Reading Side-Chain Changes in a Minibinder

The target is a putative bacterial 8-oxo-dGTP diphosphatase.

Target sequence: MYTQGAFVIVLNESQQILLVKRKDVPLWDLPGGRVDPGESAEEAAVREILEETGYNAALSAKIGVYQRPKFQDEQHLFFGSITGGQAMADGTETAGLKWVSPGRLPLFMVPNRKRQINDFKNGAQDVNVTVKDSGLLAAIDLLKRRLGK

Starting minibinder: MDEEKFKKMLDDFKEKFRDVVKTLSKEGIKEIIDLAEEHEDEFKEKLLMEYIAKEFQKEGVDPDKITKEELEYMKKEFFKELLKILKSN

This is the structural model for those sequences.
């Protein structure tokens, strides 16, 4: 069965997107994480935002699903808004939070997030993307693992 | 970014990558060369970007002080050395 991730694009009044900095790889990412057993992707997205940022959020749309069949993995992307809570400036589960203009994304971002944010900017709906070059991704993953030793 | 620090990072990468390549079969090396030559941007964005980010963290380099042009230059130089090492085996 596929492992599932759930991630959310959240906008503020200034049309900025909320990003979180990962602790394990110091790159900026969308709020989100793994979907737990017995949990929907929607539930995971809301839970992960709260855990990572201190914000409560409501989802208003599903932008799409991005699948990697070789890795038995799929990522659900949502759009939502803040409904309450406060940013966890200290003691967050992430290394940092920032609001950025979608036209001025950080250079050091998780690679597939730039594509996903661009899909949102361009008004994409019901995206269903399957990554087909499994030989390329497997080679990169192999080299990543061995460089990390 | 300091040129001396960049050269140190590049030399360290080269040493580590040579060790990695020693763990690969000749068939695996040939396949990776073909993939890297066809998919240079994927290697830069998905392998080298992560490596560089981790090295910046270790060396205390502030990523917000790196320009887009500097980062593209670094990825290009790392990729050139990656291919060079693969092709020498």
């Amino acid at each position: 069965m596929y492992t599932q991730g759930a991630f959310v694009i959240v906008l503020n009044e200034s049309q900025q997107i909320l990003l979180v900095k990962r602790k394990d790889v110091p790159l900026w990412d969308l709020p989100g994480g793994r979907v737990d057993p017995g949990e929907s992707a929607e539930e995971a997205a809301v839970r992960e935002i709260l855990e990572e940022t201190g914000y409560n959020a409501a989802l208003s749309a599903k932008i799409g699903v991005y699948q990697r069949p070789k890795f038995q993995d799929e990522q659900h992307l949502f759009f939502g808004s803040i409904t309450g809570g406060q940013a966890m400036a200290d003691g967050t589960e992430t290394a940092g939070l920032k609001w950025v203009s979608p036209g001025r994304l950080p250079l050091f971002m998780v690679p597939n997030r730039k594509r996903q944010i661009n899909d949102f900017k361009n008004g994409a709906q019901d995206v269903n993307v399957t990554v087909k070059d499994s030989g390329l991704l497997a080679a990169i993953d192999l080299l990543k693992r061995r460089l990390g030793k | 970014m300091d040129e001396e620090k960049f050269k140190k990072m590049l030399d360290d990468f080269k040493e580590k990558f040579r060790d990695v390549v020693k763990t690969l079969s000749k068939e695996g090396i040939k396949e990776i060369i073909d993939l890297a030559e066809e998919h240079e941007d994927e290697f830069k964005e998905k392998l080298l970007m992560e490596y560089i980010a981790k090295e910046f963290q270790k060396e205390g380099v502030d990523p917000d002080k790196i320009t887009k042009e500097e980062l593209e230059y670094m990825k290009k130089e790392f990729f050139k050395e990656l291919l060079k090492i693969l092709k020498s085996n």

All structures and binding outcomes here are computed predictions, untested by experiment.

What happens when the binder takes on p.Phe17Val + p.Thr23Tyr + p.His39Phe + p.Phe43Tyr? At the start, Phe17 touches target Leu143 and Leu147, Thr23 hydrogen-bonds to target Arg146, His39 meets target Leu136, and Phe43 covers target Leu136 and Ile140.

Prediction: The modelled interface deteriorates sharply, and the variant has no reliable placement. Several contacts along one target helix are disturbed together, so no single change takes the blame. The starting design remains the current lead.

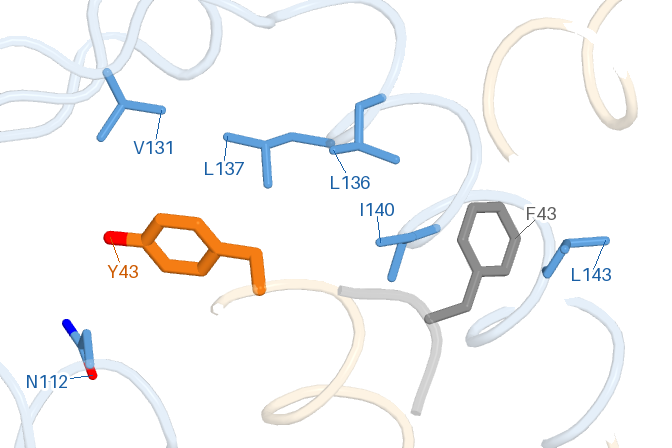
The p.Phe43Tyr change, overlaid on the starting pose near target Leu136, Ile140 and Leu143, with the old side chain gray, the new orange and target residues blue. Here and below, any dashes link polar atoms that lie close in one sampled model; the discussion ignores those that don't recur across predictions.

How about p.Leu24Asp + p.Phe43Ile + p.Gln57Met + p.Leu71Tyr? Besides Phe43, this alters Leu24, which grazes target Leu142, Leu143 and Arg146; Gln57, against target Pro26; and Leu71, against target Leu107 and Phe108.

Prediction: Predicted binding is greatly reduced, with no dependable pose. A charge near target leucines and a smaller side chain at 43 are plausible costs.

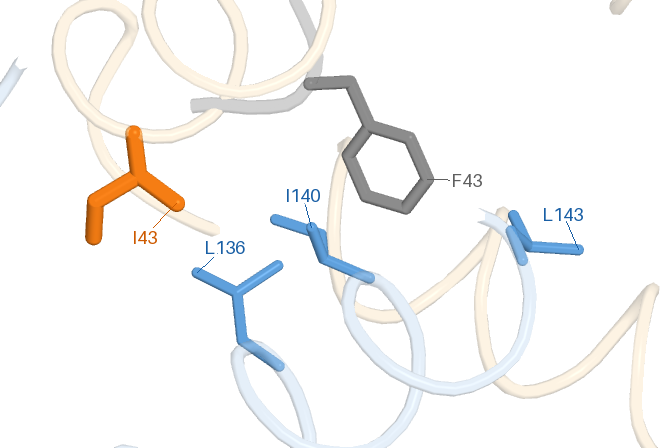
The p.Phe43Ile change, overlaid on the starting pose beside target Leu136, Ile140 and Leu143.

What does p.Glu42Phe do alone? This glutamate in the binder's third helix rests on target Leu136.

Prediction: The modelled interface deteriorates. A ring beside leucine sounds compatible, but the pose is too uncertain for contacts to explain the result.

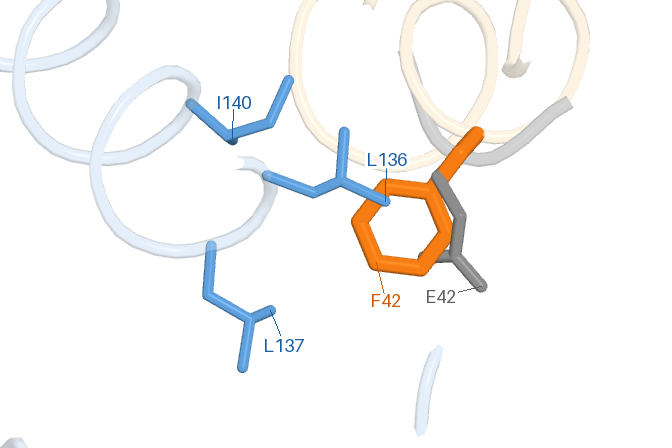
The p.Glu42Phe change near target Leu136, Leu137 and Ile140.

Where does p.Arg18Lys + p.Val20Phe + p.Leu47Phe + p.Glu50Gln take us? Arg18 has no regular partner, Val20 meets target Arg146 and Leu147, and Leu47 meets target Leu143, Lys144 and Leu147. Glu50 touches target Val25 and forms a salt bridge with target Lys144.

Prediction: Computed binding is reduced, and no trustworthy pose emerges. The added rings may crowd the interface in combination, though neither is tested separately here.

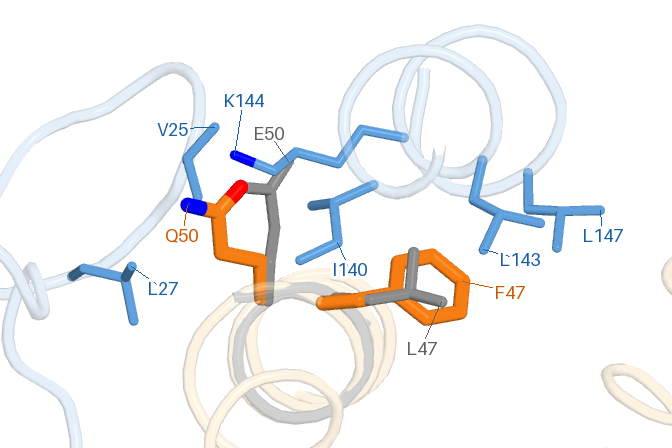
The p.Leu47Phe + p.Glu50Gln changes near target Val25, Leu143, Lys144 and Leu147.

Does p.His39Asn matter? This histidine lies in a binder loop, against target Leu136.

Prediction: Predicted binding is essentially unchanged, and the current lead stays. Asparagine still reaches target Leu136, suggesting that this contact needs no ring.

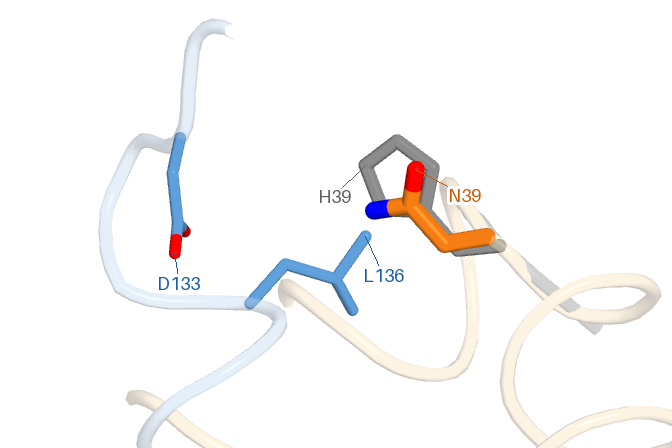
The p.His39Asn change beside target Asp133 and Leu136.

And p.Thr67Asp? This loop threonine only brushes target Leu107.

Prediction: The modelled interface holds about level, and the change is not kept. Aspartate finds no lasting partner, and there was probably little contact to lose.

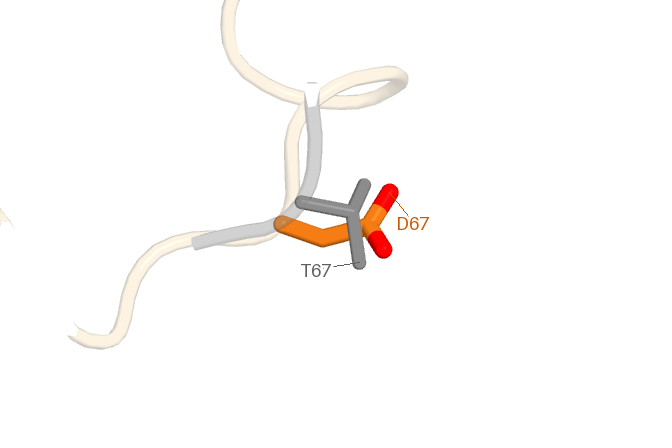
The p.Thr67Asp change, with no target residue close enough to draw.

What would you expect from p.Gln57Leu + p.Leu71Tyr? Gln57, in the third helix, touches target Pro26, while Leu71, in the fourth, touches target Leu107 and Phe108.

Prediction: The modelled interface improves, making this variant the current lead. Leu57 stays on target Pro26 and Tyr71 on target Phe108. Among other shifts, binder Glu45 gains a salt bridge to target Lys114, and binder Phe43 reaches target Leu143. Leucine may suit the nonpolar proline ring better than an amide does, but the two changes cannot be separated.

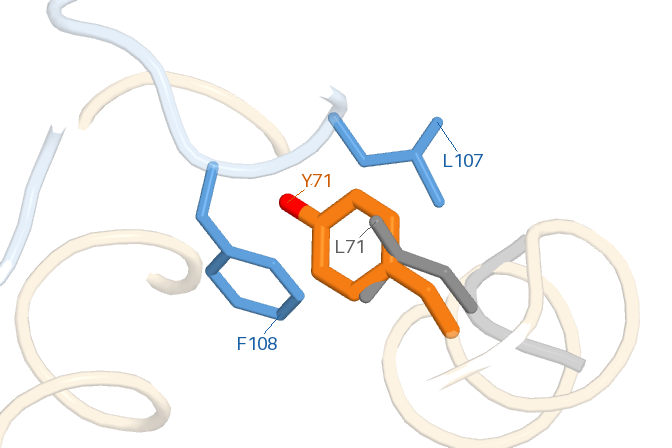
The p.Leu71Tyr change beside target Leu107 and Phe108.

How does the current lead respond to p.Ala53Thr? Its Ala53, in the third helix, sits against target Pro26 and Phe108.

Prediction: Predicted binding is reduced. Threonine touches target Leu27 and Phe108, while the bridge to target Lys114 and some other packing disappear. A branched, partly polar side chain may fit this close approach poorly and nudge the helix.

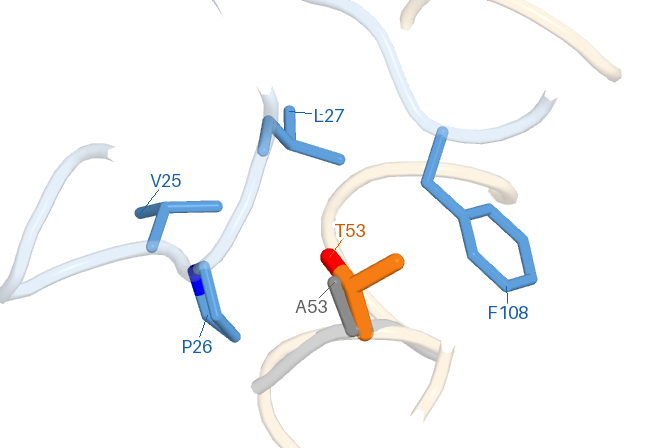
The p.Ala53Thr change among target Val25, Pro26, Leu27 and Phe108.

What follows from p.Glu45His + p.Tyr71His? Glu45 touches target Pro111 and pairs with target Lys114, and Tyr71 lies on target Phe108.

Prediction: The modelled interface deteriorates. His45 keeps target Pro111 but loses the salt bridge, and His71 touches target Leu107 and Phe108. Mostly neutral histidine is probably a poor substitute for the carboxylate, although either change could contribute.

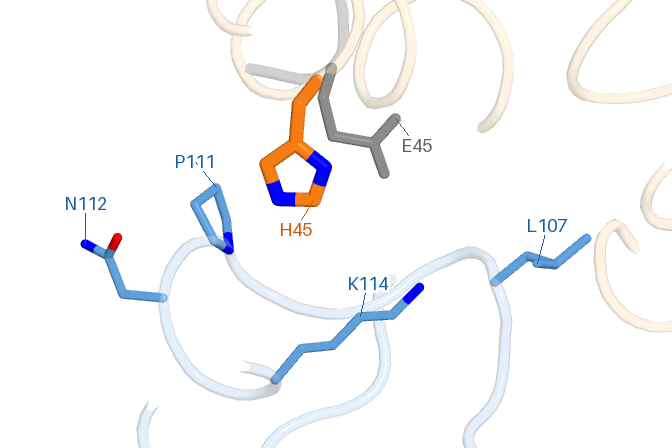
The p.Glu45His change near target Pro111 and Lys114.

What of p.His39Ile + p.Ala53Arg? The histidine contacts target Leu136, and the alanine target Pro26 and Phe108.

Prediction: A large reduction in predicted binding follows, without a credible pose. Given the threonine result, crowding by arginine at 53 is a reasonable suspicion, but isoleucine may also cost something.

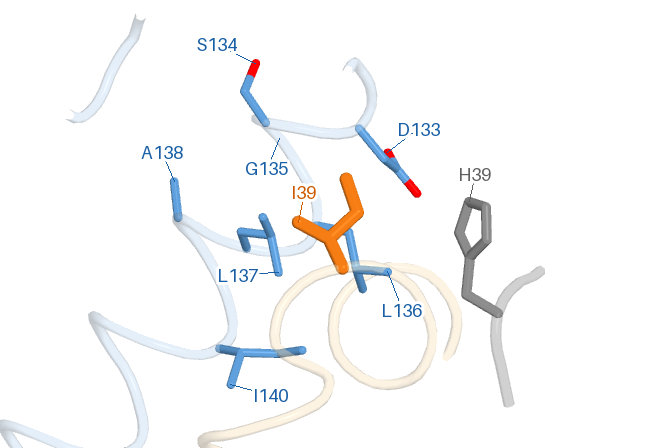
The p.His39Ile change, overlaid on the current lead's pose near target Asp133, Gly135 and Leu136.

How does p.Phe13Lys + p.Glu45Leu + p.Tyr51Lys + p.Thr67Tyr fare? Phe13 rests on target Leu147, which Tyr51 skims. Glu45 engages target Pro111 and Lys114, and Thr67 grazes target Leu107.

Prediction: The modelled interface deteriorates severely, leaving the placement unresolved. Likely costs include charges replacing rings near target Leu147 and removal of the acid facing target Lys114.

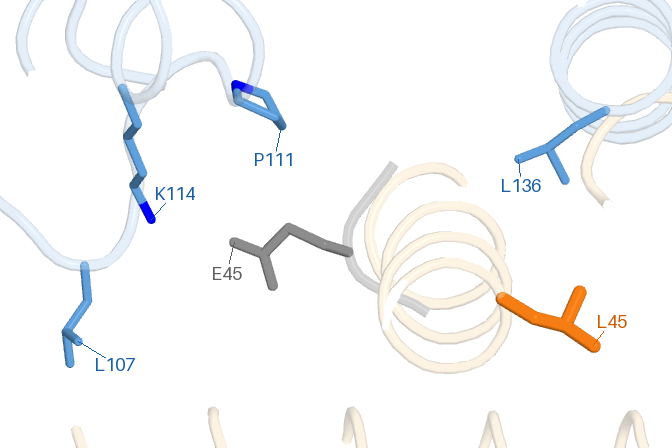
The p.Glu45Leu change, overlaid on the current lead's pose near target Pro111 and Lys114.

What if one binder loop receives p.Pro63Phe + p.Thr67Ile? Pro63 lies against target Phe108, while Thr67 scarcely reaches target Leu107.

Prediction: Expected binding is strongly reduced, and the variant cannot be placed reliably. Proline may hold the loop in a useful shape that a bulky aromatic does not, though its role is not isolated.

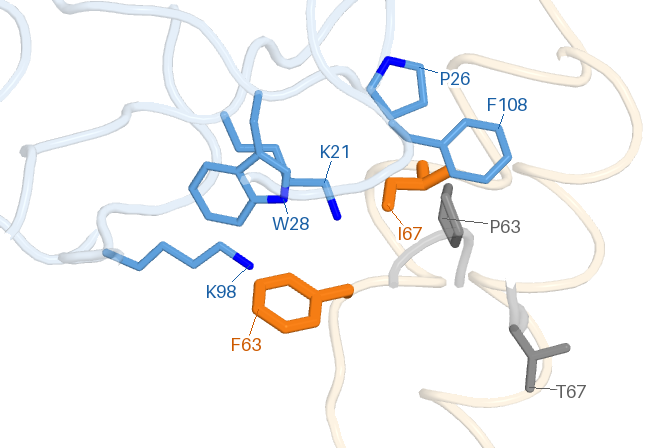
The p.Pro63Phe + p.Thr67Ile changes, overlaid on the current lead's pose near target Pro26, Trp28 and Phe108.

What is your guess for p.Phe56Leu? This ring in the third helix contacts target Phe108.

Prediction: Predicted binding is improved, and the variant becomes the current lead. Leucine retains the contact. Binder Leu47 and Tyr71 pick up target Leu147 and Leu107, respectively, while some other packing lapses. Less bulk may let neighbouring side chains settle better.

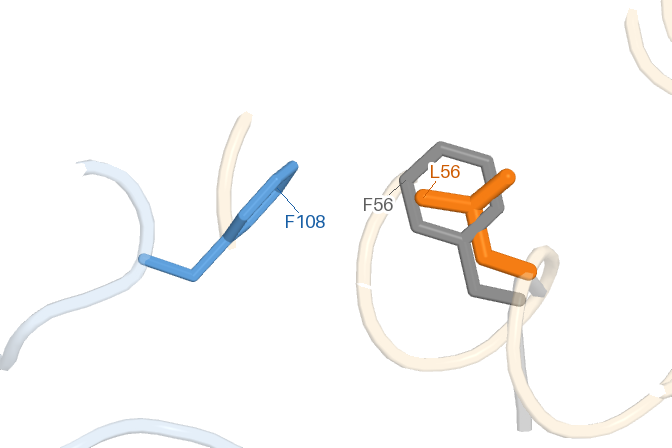
The p.Phe56Leu change beside target Phe108.

And p.Leu56Val, replacing the leucine that now touches target Phe108?

Prediction: The modelled interface improves, so valine is carried forward. It makes no persistent target contact itself, but binder Phe43 regains target Leu143 and binder Lys54 reaches target Pro26, while binder Leu47 loses target Leu147. The benefit appears indirect, perhaps from leaving room for the helix.

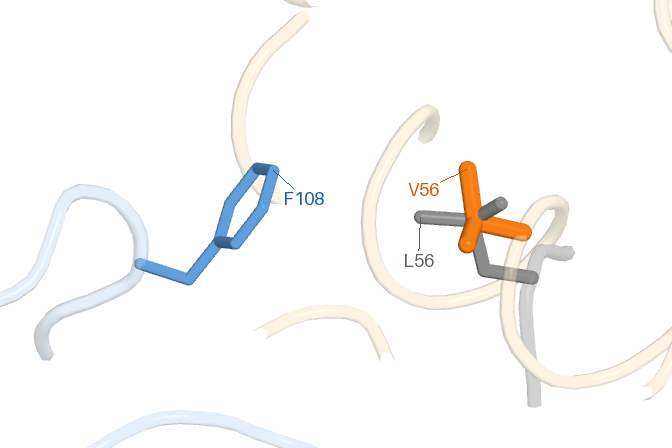
The p.Leu56Val change near target Phe108.

What comes of p.Thr23Ser + p.Leu24Lys? Thr23 hydrogen-bonds to target Arg146, including a backbone interaction, and Leu24 lightly brushes target Leu142, Leu143 and Arg146.

Prediction: Computed binding is reduced. Serine still hydrogen-bonds to target Arg146, but the backbone interaction goes. Lys24 rests on target Leu142, and binder Val20 loses target Leu147. The pair may unsettle the end of the first helix.

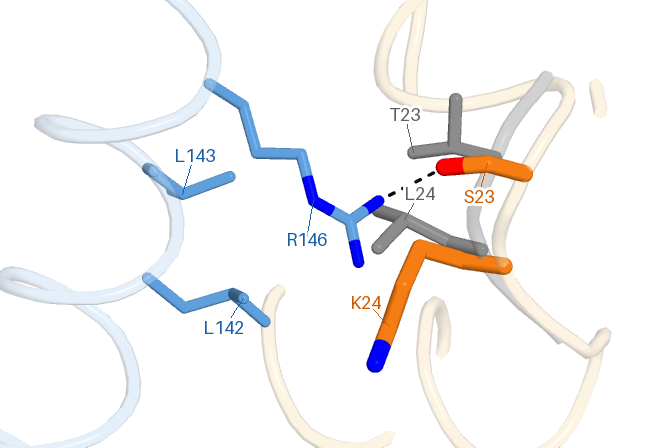
The p.Thr23Ser + p.Leu24Lys changes beside target Leu142, Leu143 and Arg146.

How would you rank p.Phe17Tyr + p.Phe43Met + p.Leu47Phe + p.Pro63Tyr? In the current lead, Phe17 touches target Leu147; Phe43 spans target Leu136, Ile140 and Leu143; Leu47 meets target Leu143 and Lys144; and Pro63 meets target Phe108.

Prediction: The modelled interface deteriorates greatly. Tyr17 adds target Leu143, Phe47 adds target Ile140, and Tyr63 reaches target Lys21 and hydrogen-bonds to the backbone of target Pro26. Met43, however, keeps only target Ile140. Losing broad coverage at 43 or loop rigidity at 63 may outweigh the added contacts.

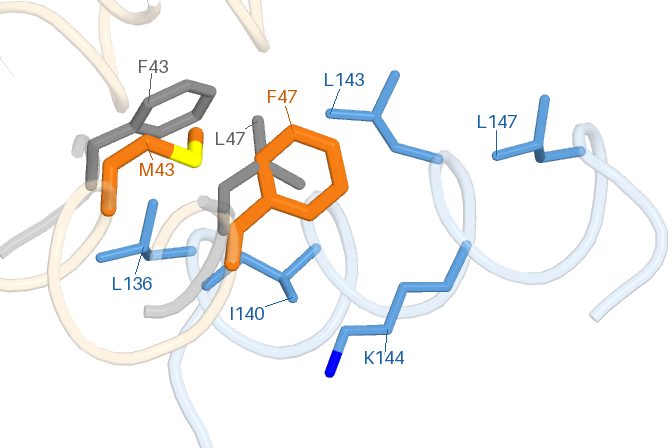
The p.Phe43Met + p.Leu47Phe changes along target Leu136, Ile140, Leu143 and Lys144.

What about p.Phe17Leu alone? This ring in the first helix rests on target Leu147.

Prediction: Predicted binding is reduced. Leucine keeps that partner, but binder Glu50 loses target Leu27 and binder Lys68 loses target Leu107. These distant losses suggest a shift in seating, since the local contact does not explain the result.

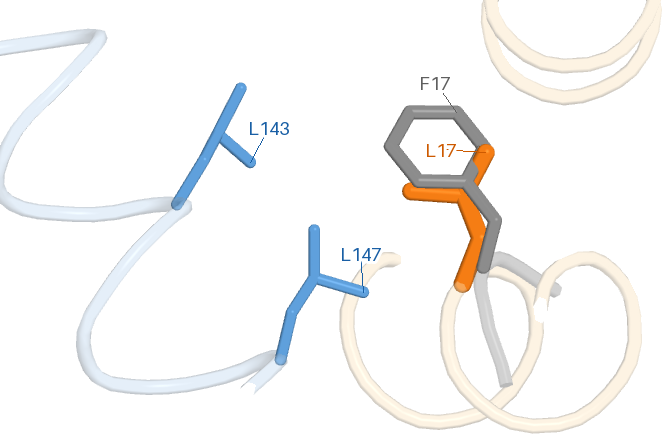
The p.Phe17Leu change beside target Leu143 and Leu147.

Where would you place p.Phe17Leu + p.Leu47Phe + p.Glu50Pro + p.Tyr71Leu? Phe17 touches target Leu147, and Leu47 target Leu143 and Lys144. Glu50 meets target Leu27 and pairs with target Lys144, while Tyr71 covers target Leu107 and Phe108.

Prediction: The modelled interface improves, and this variant takes over as the current lead. Phe47 spans target Ile140, Leu143, Lys144 and Leu147, while Leu17 only skims the target. Pro50 keeps target Leu27 without the salt bridge, and Leu71 keeps target Phe108. Leu17 fares poorly alone, and Phe47 appears in two poorer variants, so context probably matters. Perhaps the smaller residue at 17 makes room for the ring at 47, but no change earns sole credit.

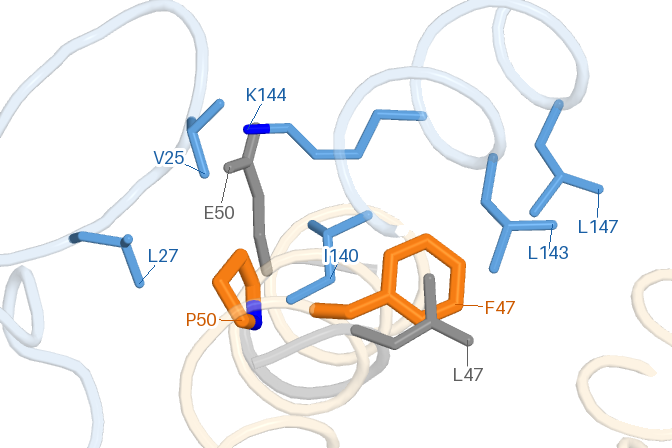
The p.Leu47Phe + p.Glu50Pro changes near target Leu27, Ile140, Leu143, Lys144 and Leu147.

What does p.Val56Phe do in this setting? The valine has no sustained contact with the target.

Prediction: Expected binding is reduced, so valine stays. The ring restores contact with target Phe108, but binder Pro63 loses target Pro26. As with the other changes at 56, bulk seems to hinder packing nearby.

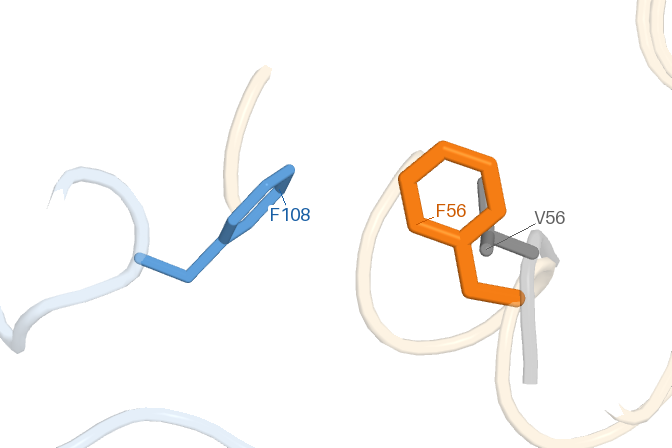
The p.Val56Phe change beside target Phe108.

The best design overall is therefore the current lead, which differs from the start by p.Phe17Leu + p.Leu47Phe + p.Glu50Pro + p.Phe56Val + p.Gln57Leu. Its predicted binding is greatly improved over the start, and its interface is modelled with confidence.

Final sequence: MDEEKFKKMLDDFKEKLRDVVKTLSKEGIKEIIDLAEEHEDEFKEKFLMPYIAKEVLKEGVDPDKITKEELEYMKKEFFKELLKILKSN

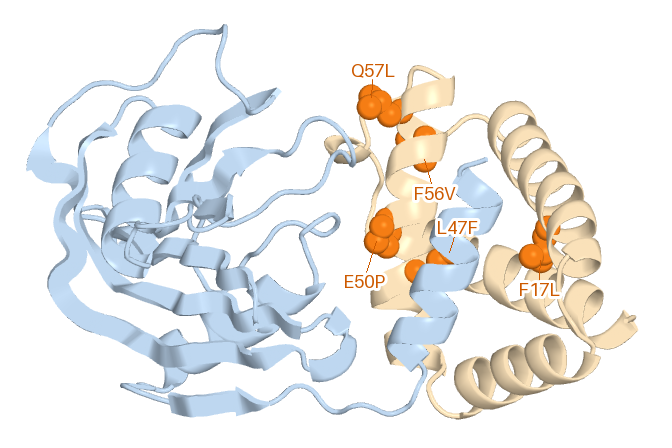
The whole final complex, with the target pale blue, the binder pale orange and side chains that differ from the start as orange spheres.

So what does this target want from a binder? Along its helix bearing Leu136, Ile140, Leu143 and Leu147, the predictions favor broad nonpolar coverage by binder Phe43 and Phe47, the latter so far only alongside Leu17, Pro50 and Leu71. Around target Pro26, Leu27 and Phe108, they favor nonpolar packing from binder Met49, Pro50, Ala53, Leu57, Pro63 and Leu71, with a small valine at 56. The favored polar contacts pair binder Glu45 with target Lys114, binder Thr23 with target Arg146, and binder Asp62 and Asp64 with target Lys21.

The predictions disfavor extra bulk at binder positions 53 and 56 and phenylalanine at 42. They also argue against replacing binder Phe43, Glu45 or Pro63, or putting charges at 13, 24 or 51, although that evidence comes only from combined changes.